A four-helix minibinder on the acidic helical face of a carrier domain

The target is a carrier domain-containing protein from the bacterium Sellimonas intestinalis, and the binder is a minibinder of 91 residues. Structures and outcomes alike are computed: the rankings rest on a model's own judgement of each interface, and no binding has been measured.

Target sequence: MSKNDICEKVMGILKQILDYNNGLIPTTYTEEFGERLSSIEFVTFIVEIESEFEIEIDDDDFELNNMDTVEKIANLVTRYLSEEASQ

Starting design: SNLSPEEEKEVKKELQKLVQRVIEKFEKFENGEIDFKELVEDLEEIVEEIKEVLKKNGMDDLYEELKKENIKKMDKDEFLLLIYKLLRLTK

Here is the predicted structure of the unmutated complex.
């Protein structure tokens, strides 16, 4: 799965949440969106990411600064998928 | 396990309802409708209900993990992490 494919899937999930709360959709993968999500929306978003990619994100990575752009999330997902392939 | 697929589905539905109640209390706290002391008291009650569901259904590993959590000593960020872990439990 390419990084662009991951970005598209992440954007799709994010859009669903932002459409529900009337938030502005980021127009690029590097646009920060963290302030557009409530704490609960953020947690829900990350659980949906875990479901989509079948990964479990460690507590140490669970932090908004690591996850406030589509690109940062895609990089994180890429790392977890690469670690699964190496095992 | 001791649970049939149908029993597992019903337990997950029950857990989902309890976790939704945790979420609703946390949202009330973030909206200023309840204070932090009230949040702690409410979450203690709901988490005890979650533990009882786990124990009743033989989910001992998850029960023991949740039993280790000290709700009274958690800050807001620790509660958010707890909610994250609880949401996974319902998947």
């Amino acid at each position: 799965m390419s990084k662009n494919d991951i970005c598209e899937k992440v954007m799709g999930i994010l859009k669903q949440i932002l459409d529900y709360n009337n938030g502005l959709i980021p127009t690029t993968y590097t646009e920060e969106f963290g302030e557009r999500l409530s704490s609960i929306e953020f947690v829900t978003f990350i659980v949906e990411i875990e479901s989509e990619f079948e990964i479990e994100i460690d507590d140490d990575d669970f932090e908004l600064n690591n996850m406030d752009t589509v690109e940062k999330i895609a990089n994180l997902v890429t790392r977890y998928l690469s670690e699964e392939a190496s095992q | 396990s001791n649970l049939s697929p149908e029993e597992e589905k019903e337990v997950k539905k029950e857990l989902q309802k309890l976790v939704q109640r945790v979420i609703e209390k946390f949202e009330k706290f973030e909206n200023g409708e309840i204070d932090f002391k009230e949040l702690v008291e409410d979450l203690e009650e709901i988490v005890e209900e979650i533990k009882e569901v786990l124990k009743k259904n033989g989910m001992d590993d998850l029960y023991e993990e949740l039993k280790k959590e000290n709700i009274k000593k958690m800050d807001k960020d620790e509660f958010l992490l707890l909610i994250y872990k609880l949401l996974r439990l319902t998947k």

The starting design sits on the target with its first and fourth helices. From helix 1, binder Ile23, Phe26 and Glu27 lie against target Ile40, and Glu30 hydrogen-bonds to target Ser39. From helix 4, Leu80 touches Ser39 and Val43, Leu81 touches Asp59 and Phe62, Ile83 covers Ile40, and Leu87 meets Val47. Binder Tyr84 is the most connected residue: it contacts target Val43, Ile46, Val47, Glu50 and Phe62, and hydrogen-bonds to Glu50 and to the backbone of Ile57. Around this greasy centre lies a charged rim. Binder Lys85 forms a salt bridge with target Asp59, Arg88 with Glu50 and Glu56, and Lys91 with Glu48. Arg88 also hydrogen-bonds to the backbone of Ile57.

Trial 1 makes the mutation F26Q in helix 1, and the design ranks worse than the starting design, which stays the running best. Phe26 rests on target Ile40, and Gln26 still does. The likely difference is quality of contact, since a polar amide suits a greasy isoleucine less well than an aromatic ring.

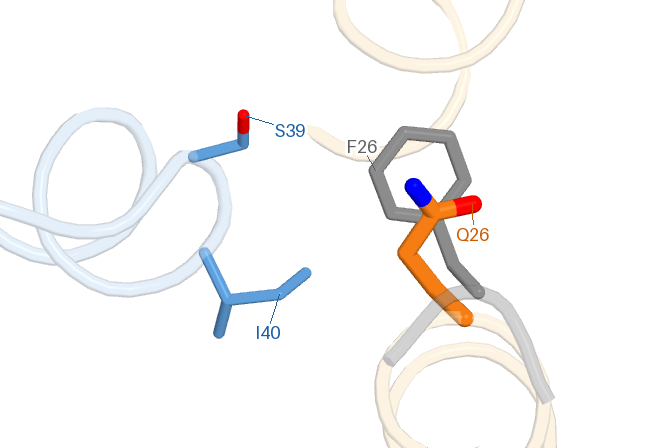
Binder F26Q beside target Ser39 and Ile40, with the old side chain in gray, the new one in orange and the target's residues in blue. In every panel, a dashed line is a polar contact in that particular model; the discussion ignores those that don't recur across predictions.

Trial 2 combines E30W in helix 1 with R88E in helix 4. It ranks far worse in silico, and the running best is unchanged. The model is not sure where this variant sits, so its new contacts cannot be read. Glutamate at 88 would place a negative charge near target Glu50 and Glu56, where repulsion is a plausible cause, but the share of E30W is unknown.

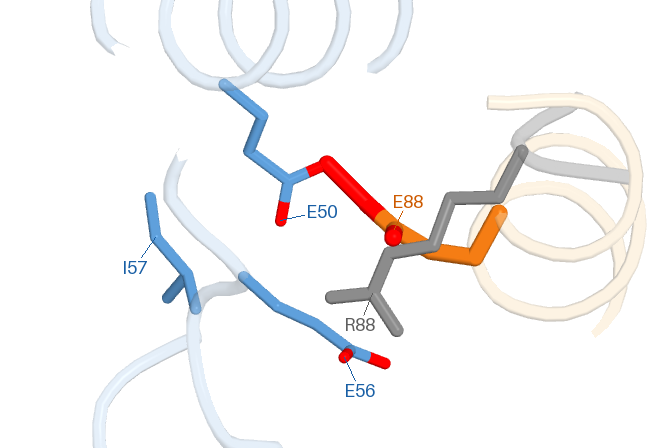
Binder R88E near target Glu50, Glu56 and Ile57.

Trial 3 pairs R88W with K91Q, at the end of helix 4 and in the loop after it. The modelled interface deteriorates greatly, and the pair is dropped. Trp88 still reaches target Glu50 and Glu56 but forms no salt bridge, while Gln91 loses the one to Glu48 and has little hold on Val47. Removing two positive charges from an acidic rim probably explains the loss, though the pair cannot be split.

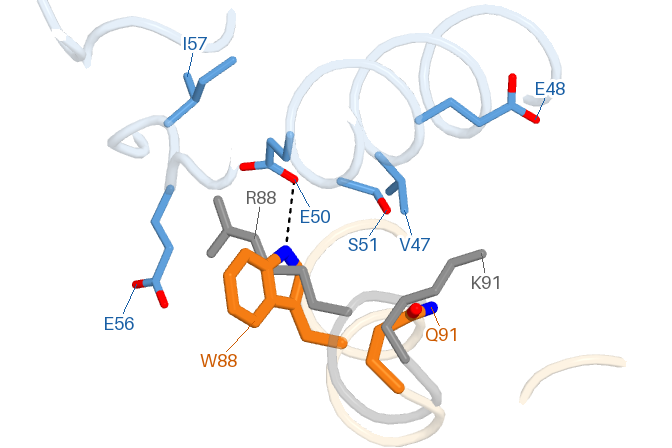
Binder R88W and K91Q near target Val47, Glu48, Glu50, Ser51, Glu56 and Ile57.

Trial 4 brings F36H in helix 2 and K72E in the loop before helix 4. It outperforms the running best in silico, and both mutations are carried forward. Neither position has a lasting contact with the target before or after the change, so the contacts do not explain the gain.

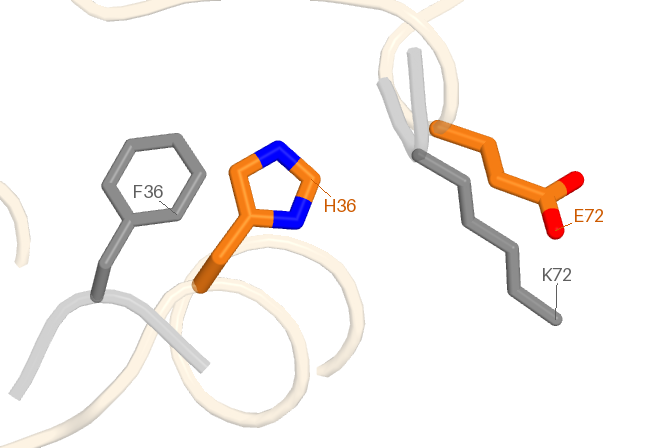
Binder F36H and K72E, with no target residue close enough to be drawn.

Trial 5 tests L80Y/R88Y, both in helix 4. This is a large predicted loss, and the running best stands. Tyr80 keeps target Ser39 and adds Phe42 and Leu64, but Tyr88 has no steady partner, Phe26 leaves Ile40, and Lys91 loses its salt bridge with Glu48. The new contacts apparently do not make up for the lost charge pairing, and the two mutations cannot be judged separately here.

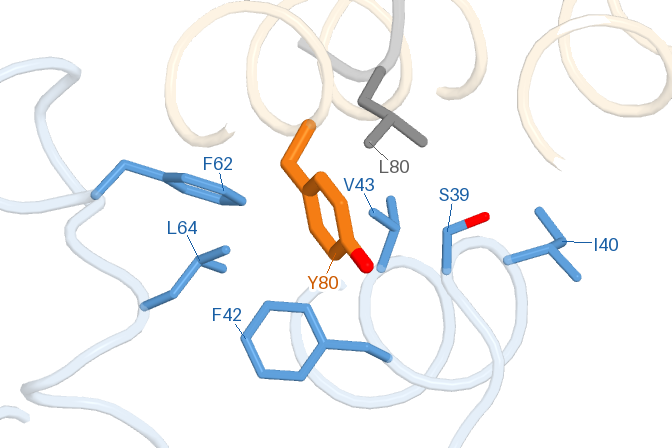
Binder L80Y near target Ser39, Ile40, Phe42, Val43, Phe62 and Leu64.

Trial 6 is the single mutation I83L in helix 4. It ranks far worse, so Ile83 remains. The binder's Ile83 covers target Ile40, whereas Leu83 turns to Val43, which Leu87 now touches as well. Both side chains are equally greasy and similar in size, so the difference presumably lies in their shape.

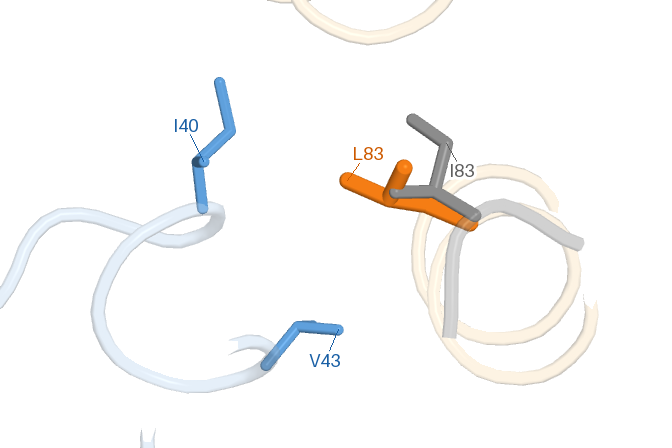
Binder I83L near target Ile40 and Val43.

Trial 7 joins E27F in helix 1 to L81I in helix 4. The pair is predicted to diminish binding greatly and is not kept. Phe27 has no steady contact where Glu27 touched target Ile40, and Ile81 keeps Phe62 but loses Asp59. A bulky ring may simply fit poorly at 27, though either mutation could be to blame.

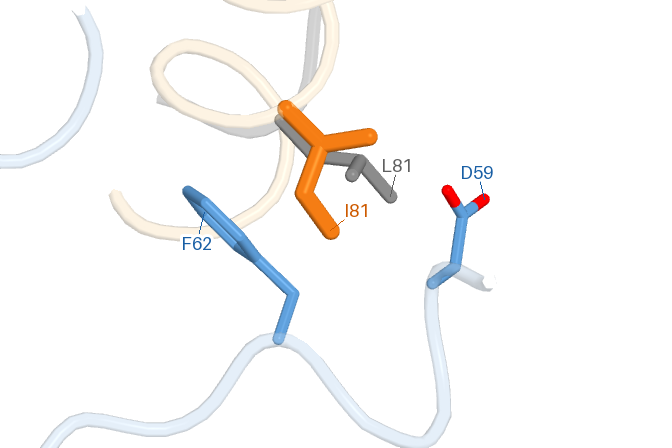
Binder L81I near target Asp59 and Phe62.

Trial 8 sets E27P in helix 1 beside R88Q in helix 4. It underperforms the running best in silico and is set aside. Pro27 still touches target Ile40. Gln88 keeps only a hydrogen bond to Glu50, giving up both salt bridges and the bond to the backbone of Ile57, and Tyr84 loses Ile46. Glutamine is polar but uncharged, which may be why it is a poor stand-in for arginine; the part played by proline stays open.

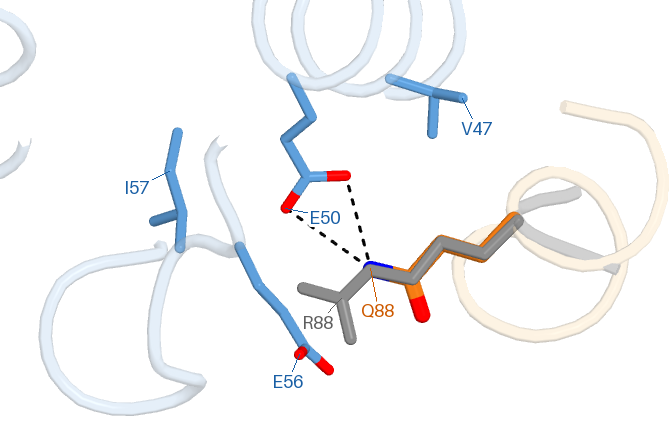
Binder R88Q near target Val47, Glu50, Glu56 and Ile57.

Trial 9 makes R88Y alone. The result is again far worse, and Arg88 is retained. Tyr88 lies against target Glu50 and Glu56 but cannot pair with their charges, and Lys91 loses its salt bridge with Glu48. With no second mutation present, the large predicted loss belongs to this one, most likely through the missing positive charge.

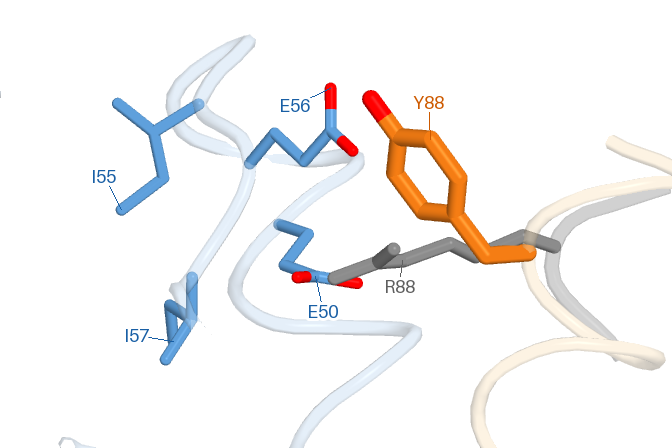
Binder R88Y near target Glu50, Ile55, Glu56 and Ile57.

Trial 10 places a tyrosine in helix 1 with E27Y. The design ranks worse, and Glu27 stays. Tyr27 still touches target Ile40, yet two neighbours suffer: Glu30 loses its hydrogen bond to Ser39, and Leu81 its contact with Phe62. The larger side chain may disturb how the helices settle.

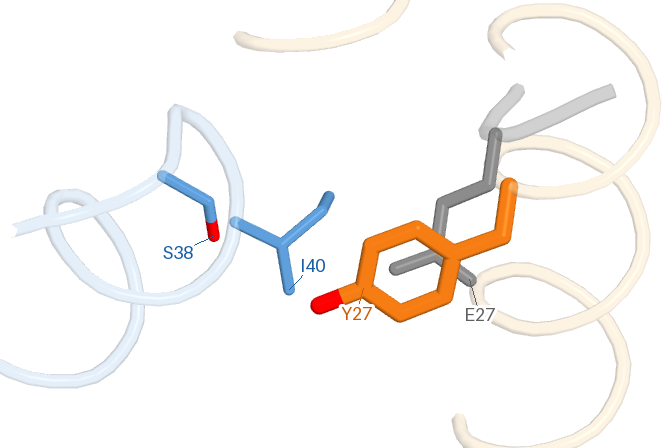
Binder E27Y near target Ser38 and Ile40.

Trial 11 changes two helix 4 positions at once, Y84I/R88L. It brings a predicted loss, and neither mutation is kept. Ile84 holds on to target Val43, Ile46, Val47 and Phe62 but forgoes the hydrogen bonds to Glu50 and the backbone of Ile57. Leu88 has only faint contact with Val47 and Glu50, and Ile83 leaves Ile40. Greasy side chains cannot replace the polar links, a probable cause that the two positions share.

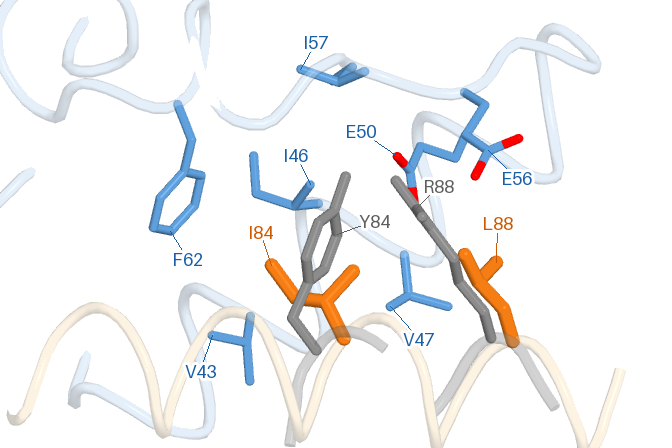
Binder Y84I and R88L near target Val43, Ile46, Val47, Glu50, Glu56, Ile57 and Phe62.

Trial 12 couples I23A in helix 1 with D77F near the start of helix 4. The modelled interface improves, and this becomes the running best. Ala23 still touches target Ile40, while Phe77 gains Phe62, which Asp77 did not reach. Leu87 adds Val43, and Leu81 loses Asp59. The new aromatic contact is a reasonable explanation, but the trial does not separate the two mutations.

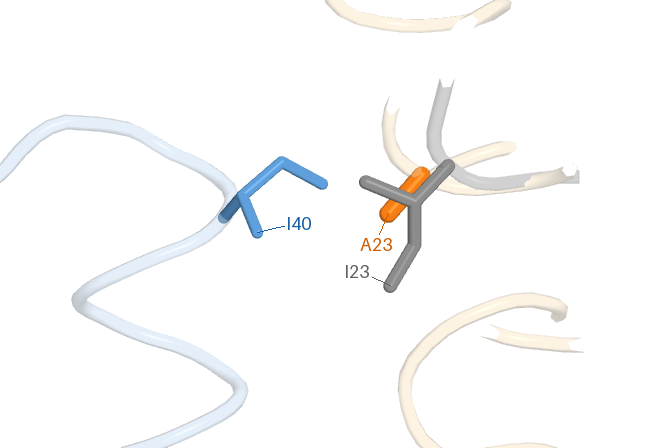
Binder I23A beside target Ile40.

Trial 13 makes L87K in helix 4. It ranks about level with the running best, which is left as it was. Lys87 keeps target Val43 but loses Val47, and Lys91 picks up Ser51. A long lysine can lay its carbon chain on valine while its charge suits the acidic surroundings, which may balance the lost greasy contact.

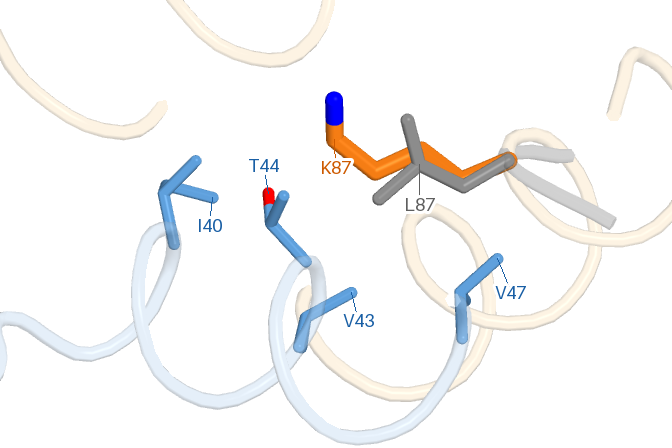
Binder L87K near target Ile40, Val43, Thr44 and Val47.

Trial 14 is Y84R, in the middle of the helix 4 contact. It is predicted to boost binding, and Arg84 is carried forward. It keeps target Val43, Val47 and Phe62 and the hydrogen bond to the backbone of Ile57, and forms salt bridges with Glu50 and Asp59. In exchange, Ile46 is lost, Lys85 releases Asp59 and Arg88 releases Glu56, while Leu81 regains Asp59. A positive charge among acidic residues is the likely advantage.

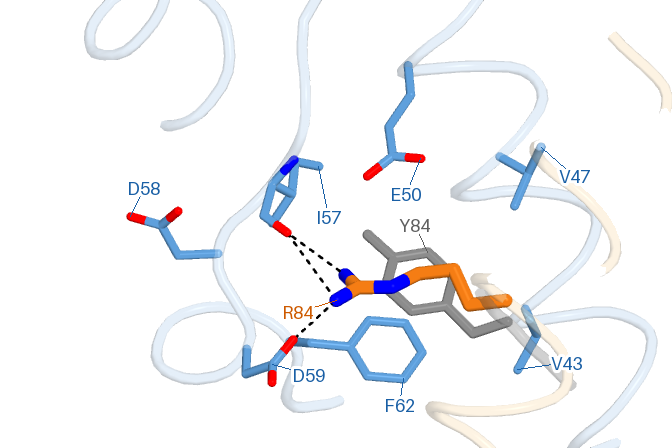
Binder Y84R near target Val43, Val47, Glu50, Ile57, Asp58, Asp59 and Phe62.

Trial 15 enlarges two helix 4 leucines with L80W/L87F. It ranks far worse, and both leucines stay. Trp80 reaches target Phe42 and Phe62 but leaves Val43; Phe87 gains Ile40 and Thr44 and also leaves Val43. Phe26 loses Ile40, and Arg84 loses Val47. The added bulk seems to push good neighbours aside, though which ring does more harm is unresolved.

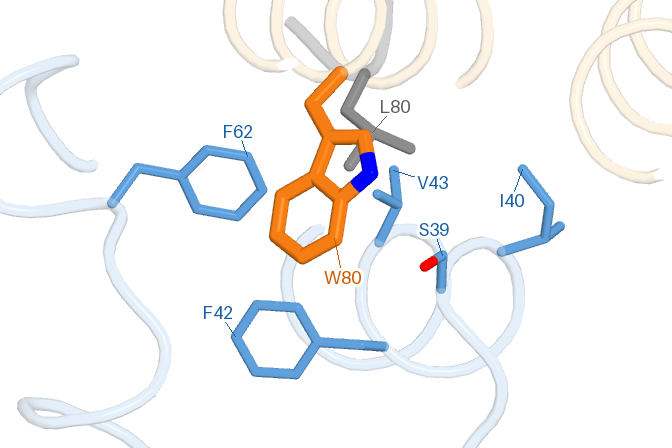
Binder L80W near target Ser39, Ile40, Phe42, Val43 and Phe62.

Trial 16 unites E27L in helix 1 with R84P in helix 4. The prediction is a large loss, and the running best holds. The model cannot place this variant with confidence, so no new contacts can be described. Proline tends to disrupt helices and carries no charge to pair with target Glu50 and Asp59, a likely contributor, but E27L may matter too.

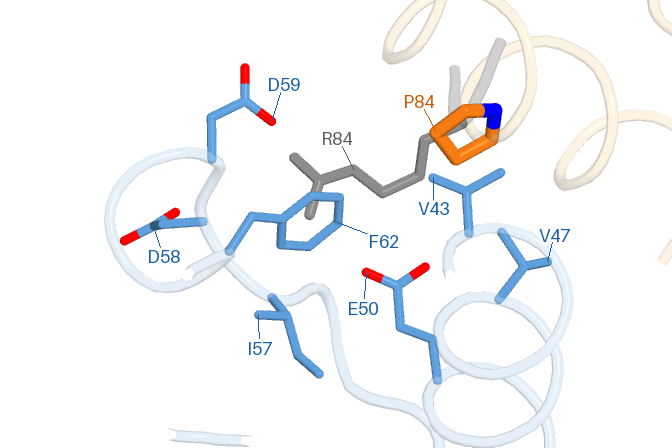
Binder R84P near target Val43, Val47, Glu50, Ile57, Asp58, Asp59 and Phe62.

The overall best is the design from trial 14, carrying F36H, K72E, I23A, D77F and Y84R. It ranks far better than the starting design, and its modelled pose is confident.

Final design: SNLSPEEEKEVKKELQKLVQRVAEKFEKFENGEIDHKELVEDLEEIVEEIKEVLKKNGMDDLYEELKKENIEKMDKFEFLLLIRKLLRLTK

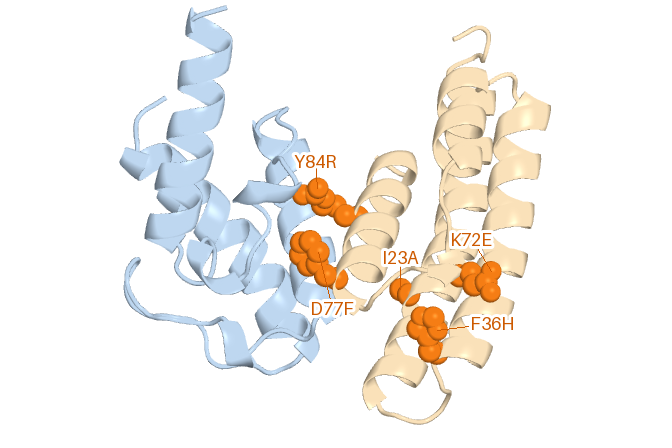
The whole final complex, with the target in pale blue, the binder in pale orange and the side chains that differ from the start as orange spheres.

What this target wants, as far as the predictions go, is a greasy strip bordered by positive charge. Helix 4 carries most of it. Arginine is favored at 88, where every replacement ranks worse and tyrosine does so alone, and at 84, where it can meet both Glu50 and Asp59. Lys91 probably helps by pairing with Glu48, though it was changed only alongside Arg88. Ile83 should stay, since even leucine costs a lot. Leucine at 80 looks safer than a large ring, though both rings there came with a second mutation. Position 87 tolerates lysine, while phenylalanine was tried only in a losing pair. In helix 1, Phe26 is favored over glutamine against Ile40, and Glu27 over tyrosine; the other changes at 27 also lost, but always in company. Phenylalanine at 77 offers a promising contact with Phe62, with its credit shared with I23A. The things to avoid are negative or neutral side chains facing the target's acidic rim, and extra bulk where the helices already fit closely.